User: The target is the ferredoxin subunit of a 3-phenylpropionate/trans-cinnamate dioxygenase from an unclassified Sphingobium, a small protein that passes electrons to its partner enzyme. The binder is an antibody Fv, made of a VH and a VL chain.
Target sequence: MSYYGSLGSDSDAGGETVRIRVCDAEEVEVGRYRCFSEGKLSFLLCNVKGVVHAIINECTHMKVPLDGGRQFGKDFICPVHGARFDIASGKALAGAAVARLKTFPATIEGGVVVVELPTAAIGRTD
Starting binder, VH and VL: VH: QVQLVQSGAEVKKPGASVKVSCKASGYILKYPGYHWVRQAPGQGLEWMGEIIPYYDKENYNEKFNTRVTMTRDTSTSTVYMELSSLRSEDTAVYYCVLSQLDEGPLLVFYWGQGTTVTVSS VL: DIQLTQSPSFLSASVGDRVTITCSASTSILNVEWYQQKPGKAPKLLIYTTSNLQSGVPSRFSGSGSGTEFTLTISSLQPEDFATYYCHQMESLPWTFGQGTKLEIK

Modelled complex:
Amino acid sequence: MSYYGSLGSDSDAGGETVRIRVCDAEEVEVGRYRCFSEGKLSFLLCNVKGVVHAIINECTHMKVPLDGGRQFGKDFICPVHGARFDIASGKALAGAAVARLKTFPATIEGGVVVVELPTAAIGRTD
Amino acid sequence: QVQLVQSGAEVKKPGASVKVSCKASGYILKYPGYHWVRQAPGQGLEWMGEIIPYYDKENYNEKFNTRVTMTRDTSTSTVYMELSSLRSEDTAVYYCVLSQLDEGPLLVFYWGQGTTVTVSS
Amino acid sequence: DIQLTQSPSFLSASVGDRVTITCSASTSILNVEWYQQKPGKAPKLLIYTTSNLQSGVPSRFSGSGSGTEFTLTISSLQPEDFATYYCHQMESLPWTFGQGTKLEIK
Repeated sequence: MSYYGSLGSDSDAGGETVRIRVCDAEEVEVGRYRCFSEGKLSFLLCNVKGVVHAIINECTHMKVPLDGGRQFGKDFICPVHGARFDIASGKALAGAAVARLKTFPATIEGGVVVVELPTAAIGRTD
Repeated sequence: QVQLVQSGAEVKKPGASVKVSCKASGYILKYPGYHWVRQAPGQGLEWMGEIIPYYDKENYNEKFNTRVTMTRDTSTSTVYMELSSLRSEDTAVYYCVLSQLDEGPLLVFYWGQGTTVTVSS
Repeated sequence: DIQLTQSPSFLSASVGDRVTITCSASTSILNVEWYQQKPGKAPKLLIYTTSNLQSGVPSRFSGSGSGTEFTLTISSLQPEDFATYYCHQMESLPWTFGQGTKLEIK
């Protein structure tokens, strides 16, 4: 159910990942999101009813940032063309949304949000 | 709360160009998209393209790609659509449409009053 | 390009009639929007995301459908409903509209 191992366009292709301690869990309030970066990768942490999800900060329609958009319940809405995505799965729901958003596994461990990010996407080689 | 005011009607000869302006006022957010949609007499709606000022990005309907150019003046919240090599088939009302992500569930669209362009010999 | 084809193109009906307009897409799409346009006016949004009523739109309007077939229904036609109706997709550029359905008073 909360499995989000499908990174990128359907395959990590066996790529390496790293677990990053991003922020205290209370920094992302219920119903809100915050933008973070790790290396070259920008992503959002979205709190949906107490569960924190990580999604790429890039709309699949035009590759513009999602930051500046709106979290609306379980959905994220891109500010440019109104592409609407399910936050938990990245699934395209409405508007100009056709392709699934990349999502990253996120957990709360000891009150801290930990995200699993591809090393290639953040610009690491190890 | 957002208003779009377009320039006035134009009469042009075949082969000429027309440049229509669209000035936006009101509560305009950071990422507005401006679209141009035309409607020939008695016909339906046709999307011509868009300009997204924040990202300095234009996307054109390929039917018009070589004849349409969209530009902006961010300091005056004004966008322009220029259609060249006019033909009689280009006789239409041209609408400017602003899209932005307001406090609603999806994009909100604000339509200008339309600009009639008549192409005749 | 995603083509939208409306049926019928013209419809003559009386106040109180139930009216159904269909929109067929050339490929499977997630959703359509429905617009109403009166002569000399810009289009007005009625239905977004296939079935959701825009604020201020009377409940006699409804939408449904999925895949390639979508419908707009007016359950009991009122005098102010005589207009042209368009379906619209914004899933893919270029954004496209159906050719329109002109609803005239009988």
Where does the binder sit?

Advisor: Every structure and every change in affinity discussed here is a model's in silico estimate, not a laboratory measurement. Residues are numbered sequentially along each chain. In the starting model, VH covers target residues M62 to P65, the strand residues R70 and F72, and the stretch from I77 to G82. VL covers H61 and the loop from L93 to V98. Much of this surface is nonpolar, with H81, R70 and some exposed backbone offering polar partners.

User: Take the mutant VL N31D. N31 is in CDR-L1, and its side chain hydrogen-bonds to the backbone of target L93. What does the substitution do?

Advisor: Predicted affinity decreases, so the starting design remains the baseline. The model gives no reliable placement for D31, so the contacts cannot explain the loss. What is certain is that aspartate is about the same size as asparagine but swaps a neutral amide for a negative charge, which may be less welcome here.

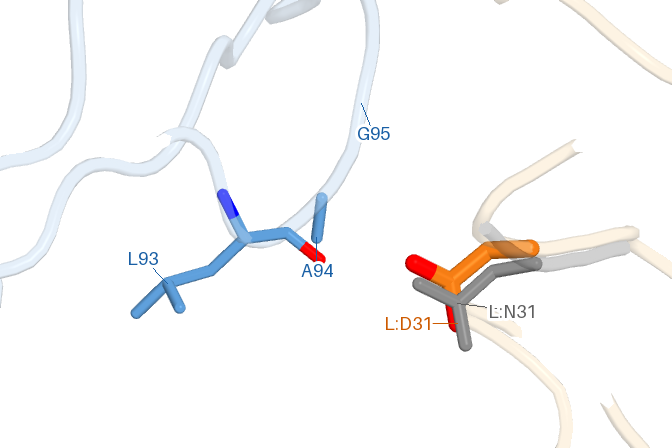
VL N31D laid onto the earlier design's pose, near target residues L93, A94 and G95, with the old side chain gray, the new one orange and the target blue. Each close-up shows one of several predicted models, with close polar atoms joined by dashes; the text counts only contacts that most of the models share.

User: Next, a double mutant, VH Y31F with VL L93Y. In CDR-H1, Y31 hydrogen-bonds through its side chain to the backbone of target D67 and rests against G68 and P79. In CDR-L3, L93 touches target H61.

Advisor: Together, these substitutions are expected to enhance affinity, and both enter the baseline. F31 keeps G68 and P79 but, lacking the hydroxyl, gives up the hydrogen bond to D67. Y93 still meets H61 and now reaches M62 as well. The pair perhaps gains more in nonpolar and aromatic contact than it loses in polar bonding, but nothing here separates one substitution's effect from the other's.

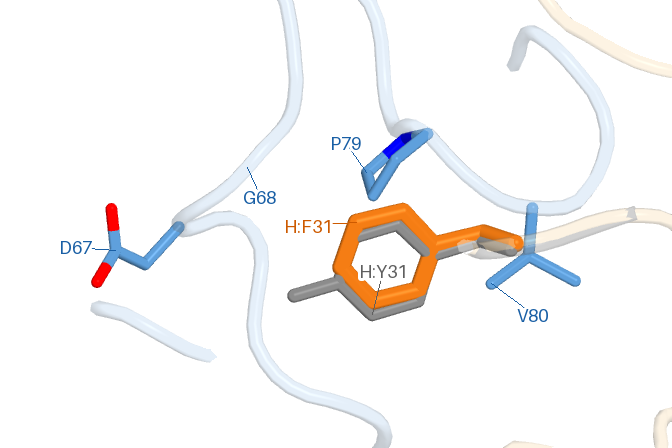
VH Y31F near target residues D67, G68, P79 and V80.

User: What about VH Y55W combined with VL Y93Q? Y55, in CDR-H2, lies against target V64, P65 and V80, while Y93 covers H61 and M62.

Advisor: This one is expected to reduce affinity greatly, and the baseline stands. Neither new residue is placed with any certainty, so there are no new contacts to read. Tryptophan is bulkier than tyrosine, and glutamine has no aromatic ring; either change could be costly, and the mutant does not show which one is.

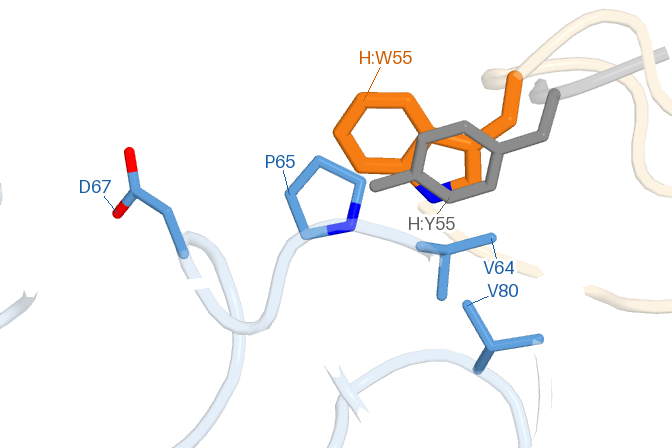
VH Y55W near target residues V64, P65, D67 and V80.

User: Now VH Y55F with VH K57I. Y55 has the same three neighbors as before, and K57, also in CDR-H2, runs along target M62 and V64.

Advisor: Predicted affinity decreases, and neither substitution is kept. F55 holds on to V64, P65 and V80, while I57 keeps M62 and loses V64. The contacts change little, so they account for only part of the result. The mutant removes a hydroxyl and a positive charge at once, and the loss may come from either or both.

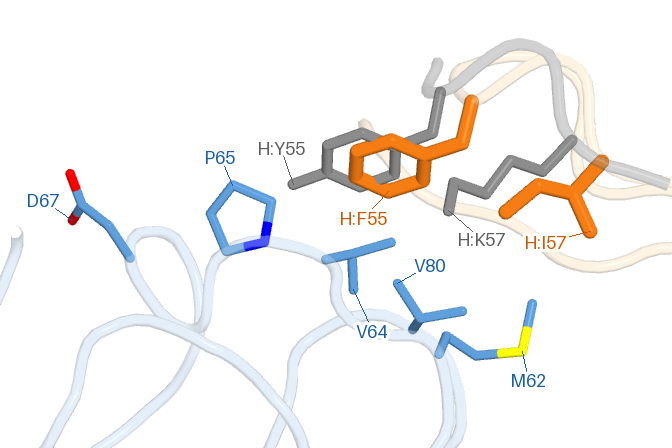
VH Y55F and K57I near target residues M62, V64, P65, D67 and V80.

User: VH E50H, then. E50 is in CDR-H2, where it both hydrogen-bonds to target H81 and lies against it.

Advisor: A large drop in predicted affinity follows, and E50 stays in the baseline. The model cannot settle on a position for H50. A likely reason is that histidine, usually neutral, is a poorer partner for H81 than the negatively charged glutamate.

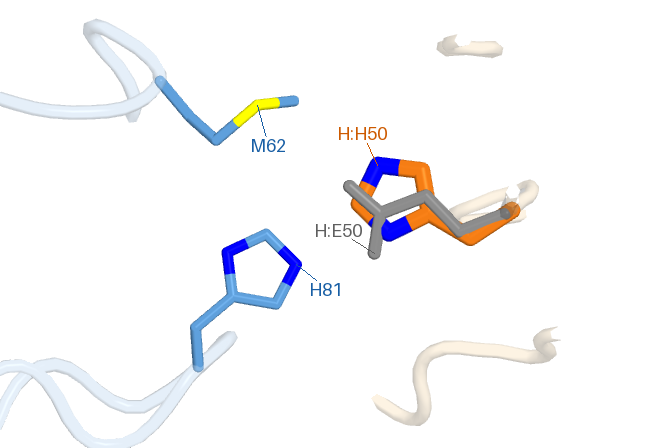
VH E50H laid onto the earlier design's pose, near target residues M62 and H81.

User: In CDR-H3, L101 sits against target R70, I77 and P79. What happens in the mutant VH L101T?

Advisor: The substitution is expected to reduce affinity, so the baseline keeps its leucine. T101 makes a side-chain hydrogen bond to the backbone of P79 and still touches that proline, but it no longer reaches R70 or I77. Threonine is smaller and more polar, and the new hydrogen bond probably does not repay the nonpolar contact given up.

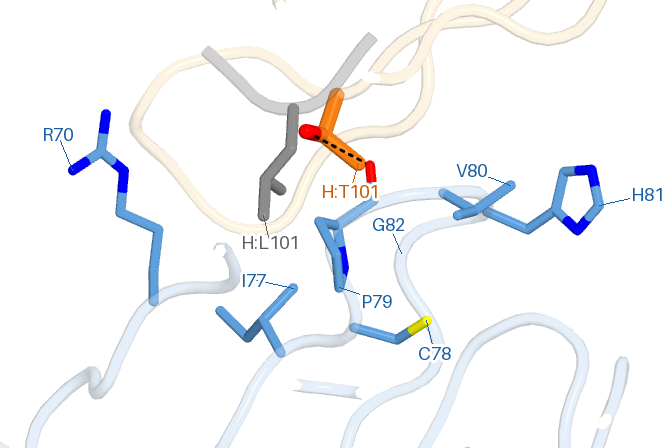
VH L101T near target residues R70, I77, C78, P79, V80, H81 and G82.

User: Turning to VL E91A: E91 is in CDR-L3 and lies against target V98.

Advisor: Predicted affinity increases, and A91 joins the baseline. The alanine makes only light contact with H61 and V98, so the gain does not come from added coverage. More likely, it helps to remove a charged side chain from beside a nonpolar valine.

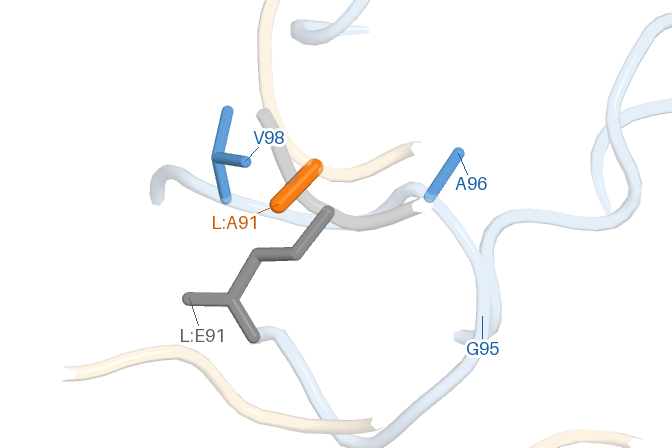
VL E91A near target residues G95, A96 and V98.

User: Consider VH G104D together with VL N31D, on this newer baseline. G104, in CDR-H3, lightly meets target R70 and F72, and N31 now only grazes A94 and G95.

Advisor: Predicted affinity is essentially unchanged, so the baseline is not replaced. D104 has slight contact with R70 alone, while D31 forms a side-chain hydrogen bond to the backbone of G95. Elsewhere in VH, F31 reaches V80, N59 reaches M62, and K57 hydrogen-bonds to the backbone of K63, but the backbone of L101 loses its hydrogen bond to R70. Gains and losses may simply cancel, and the two substitutions cannot be judged separately.

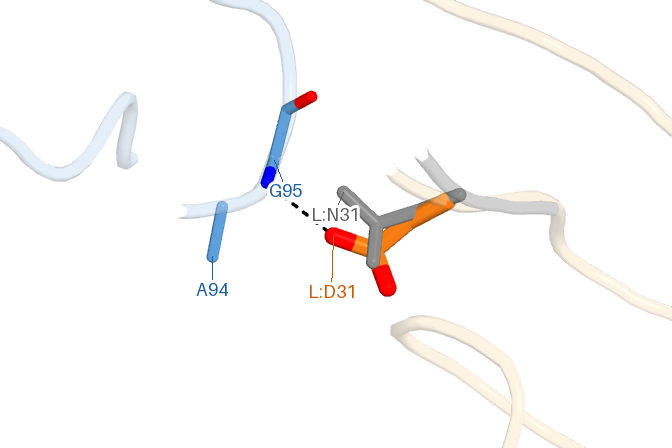
VL N31D near target residues A94 and G95.

User: And VH G33V? G33 is in CDR-H1 and has no lasting contact with the target.

Advisor: This substitution is expected to enhance affinity, and V33 is carried forward. It touches target V80 and H81. Around it, F31 also reaches V80, L107 reaches G82, and the backbone of E103 hydrogen-bonds to R70, while VL Y93 lets go of M62. The likely benefit is a nonpolar side chain where glycine offers none.

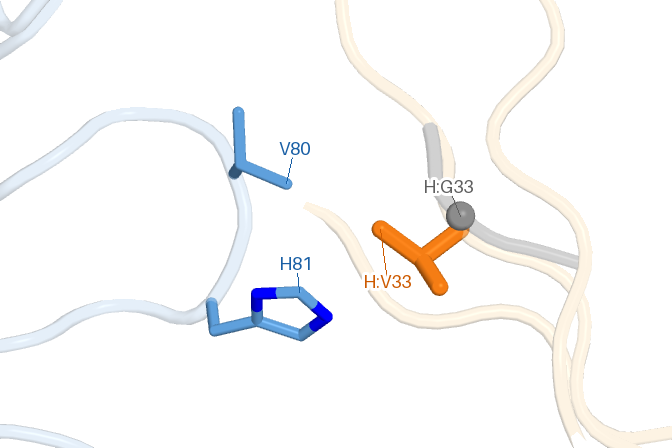
VH G33V near target residues V80 and H81.

User: Back to CDR-H2 with VH Y55I. In the baseline, Y55 still covers target V64, P65 and V80.

Advisor: Predicted affinity decreases sharply, and the tyrosine remains. I55 touches only V64. Neighboring Y54 picks up P65 and a side-chain hydrogen bond to the backbone of D67, and VL Y93 regains M62. Against that, F31 loses V80, V33 loses H81 and I52 loses M62. Isoleucine is smaller and has no aromatic ring, so it probably leaves too much of this patch uncovered.

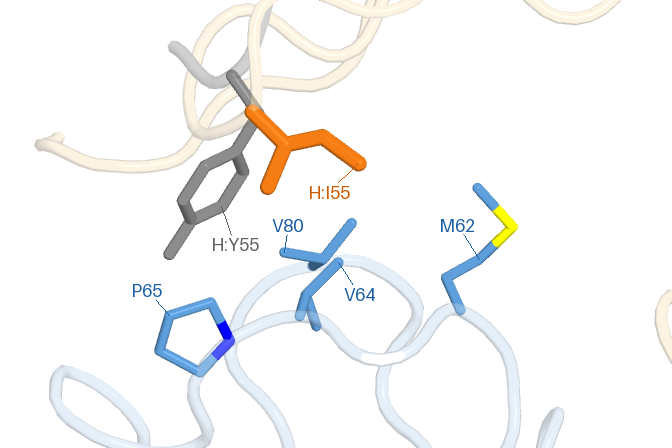
VH Y55I near target residues M62, V64, P65 and V80.

User: What of the double mutant VH G104T and L107H? The backbone of G104 hydrogen-bonds to target R70, and L107, also in CDR-H3, lies against H81 and G82.

Advisor: It is expected to reduce affinity by a wide margin, and the baseline is unchanged. T104 merely brushes R70, without the backbone hydrogen bond. H107 keeps H81 and G82 and adds a side-chain hydrogen bond to the backbone of V80. Nearby, P105 gains I77 but L101 loses P79. The lost backbone bond and the more polar side chain at 107 are both plausible causes, and the pair leaves them tangled.

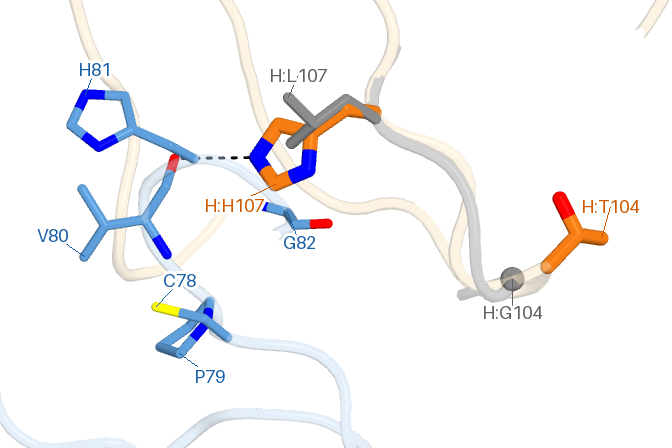
VH L107H and G104T near target residues C78, P79, V80, H81 and G82.

User: A subtler one is VH L101I. L101 now rests on target I77 and P79.

Advisor: Predicted affinity decreases, and leucine keeps its place. I101 stays on P79 and touches G82, but it drops I77, and L107 loses G82. The two side chains are equally nonpolar and have the same number of atoms, so the difference is probably one of shape: isoleucine branches closer to the backbone.

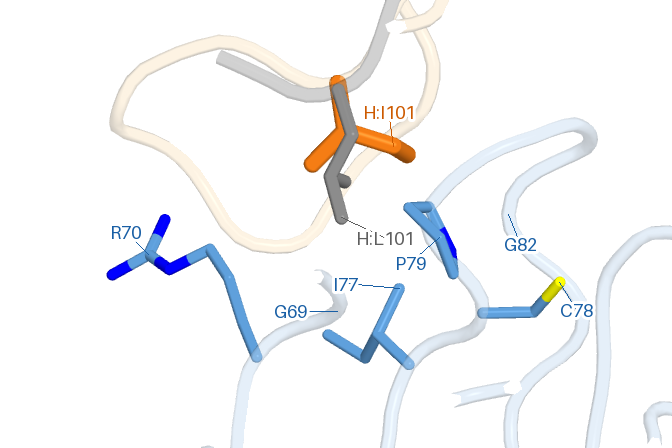
VH L101I near target residues G69, R70, I77, C78, P79 and G82.

User: Then VH Y55H, which puts a different ring against target V64, P65 and V80.

Advisor: This mutant also shows a large decrease in predicted affinity, and Y55 is retained. H55 keeps V64 and P65 but not V80, and F31 loses V80 too. In VL, T49 gains G95, and Y93 exchanges H61 for M62. Histidine's ring is smaller and more polar than tyrosine's, which likely suits this nonpolar patch less well.

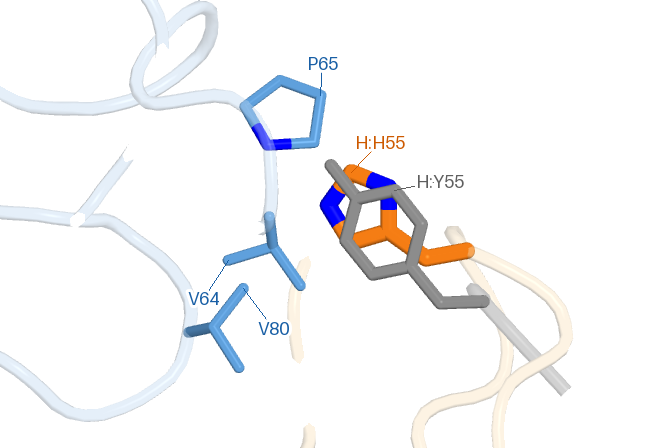
VH Y55H near target residues V64, P65 and V80.

User: Finally for CDR-H3, VH P105L. P105 sits against target F72.

Advisor: The substitution is expected to reduce affinity, so it is not adopted. L105 actually touches more, meeting both R70 and F72, and in VL the backbone of M90 gains a hydrogen bond to H61 while Y93 regains M62. However, the backbones of D102 and E103 lose their hydrogen bonds to R70, and L107 loses G82. Proline is more rigid than leucine, so it may help hold the loop in a shape that favors those bonds.

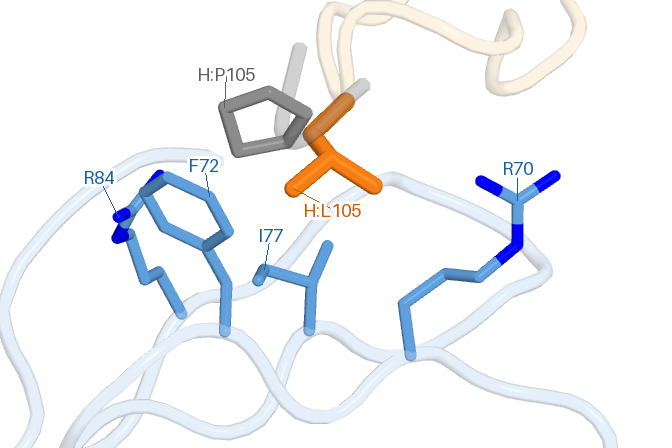
VH P105L near target residues R70, F72, I77 and R84.

User: Which design comes out best overall?

Advisor: It is the baseline that already carries VH Y31F and G33V with VL E91A and L93Y. Its predicted affinity is far better than that of the starting design, though the model is only moderately confident in the interface.
Best design, VH and VL: VH: QVQLVQSGAEVKKPGASVKVSCKASGYILKFPVYHWVRQAPGQGLEWMGEIIPYYDKENYNEKFNTRVTMTRDTSTSTVYMELSSLRSEDTAVYYCVLSQLDEGPLLVFYWGQGTTVTVSS VL: DIQLTQSPSFLSASVGDRVTITCSASTSILNVEWYQQKPGKAPKLLIYTTSNLQSGVPSRFSGSGSGTEFTLTISSLQPEDFATYYCHQMASYPWTFGQGTKLEIK

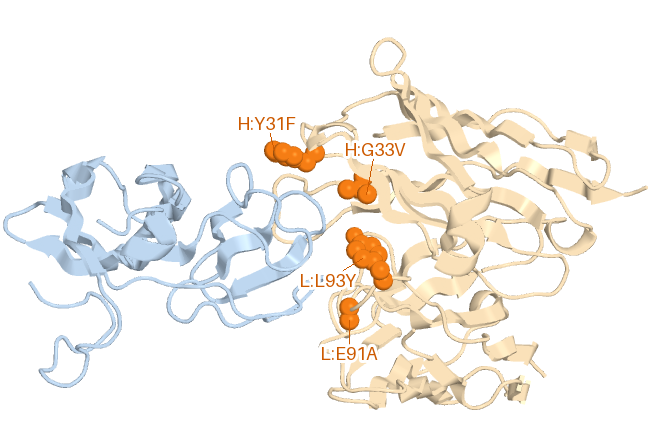
The whole final complex, with the target pale blue, the binder pale orange, and the side chains that differ from the start shown as orange spheres.

User: What does this target want from a binder, then?

Advisor: The predictions favor a mostly nonpolar VH surface with a few well-placed polar contacts. At VH 55 they favor tyrosine, against target V64, P65 and V80: isoleucine and histidine each cost a great deal alone, and tryptophan and phenylalanine appear only in pairs that also lose. At VH 50 they favor an acid facing H81, since histidine there is heavily penalized.

In CDR-H3, position 101 calls for leucine specifically, as both a smaller polar residue and a differently branched nonpolar one do worse. Proline is preferred at 105, even though leucine makes more direct contact, so it pays to protect the loop's backbone hydrogen bonds to R70. Glycine at 104 and leucine at 107 look worth keeping, but that evidence is weaker because their substitutions came in pairs.

At VH 33, a small nonpolar side chain such as valine is favored over glycine, next to V80 and H81. At VL 91, alanine is favored over glutamate, which argues against placing a negative charge beside V98. Phenylalanine at VH 31 and tyrosine at VL 93 are favored as a pair, with their separate shares unknown. VL N31 is best left alone: aspartate loses by itself and is neutral alongside another change. K57 in VH also seems reasonable to keep, though isoleucine was tried there only together with Y55F.

The main things to avoid are shrinking or replacing the tyrosine at VH 55, removing the acid at VH 50, and assuming that a new hydrogen bond or an extra contact will make up for a disturbed neighborhood. Whether any of these designs really binds remains unknown.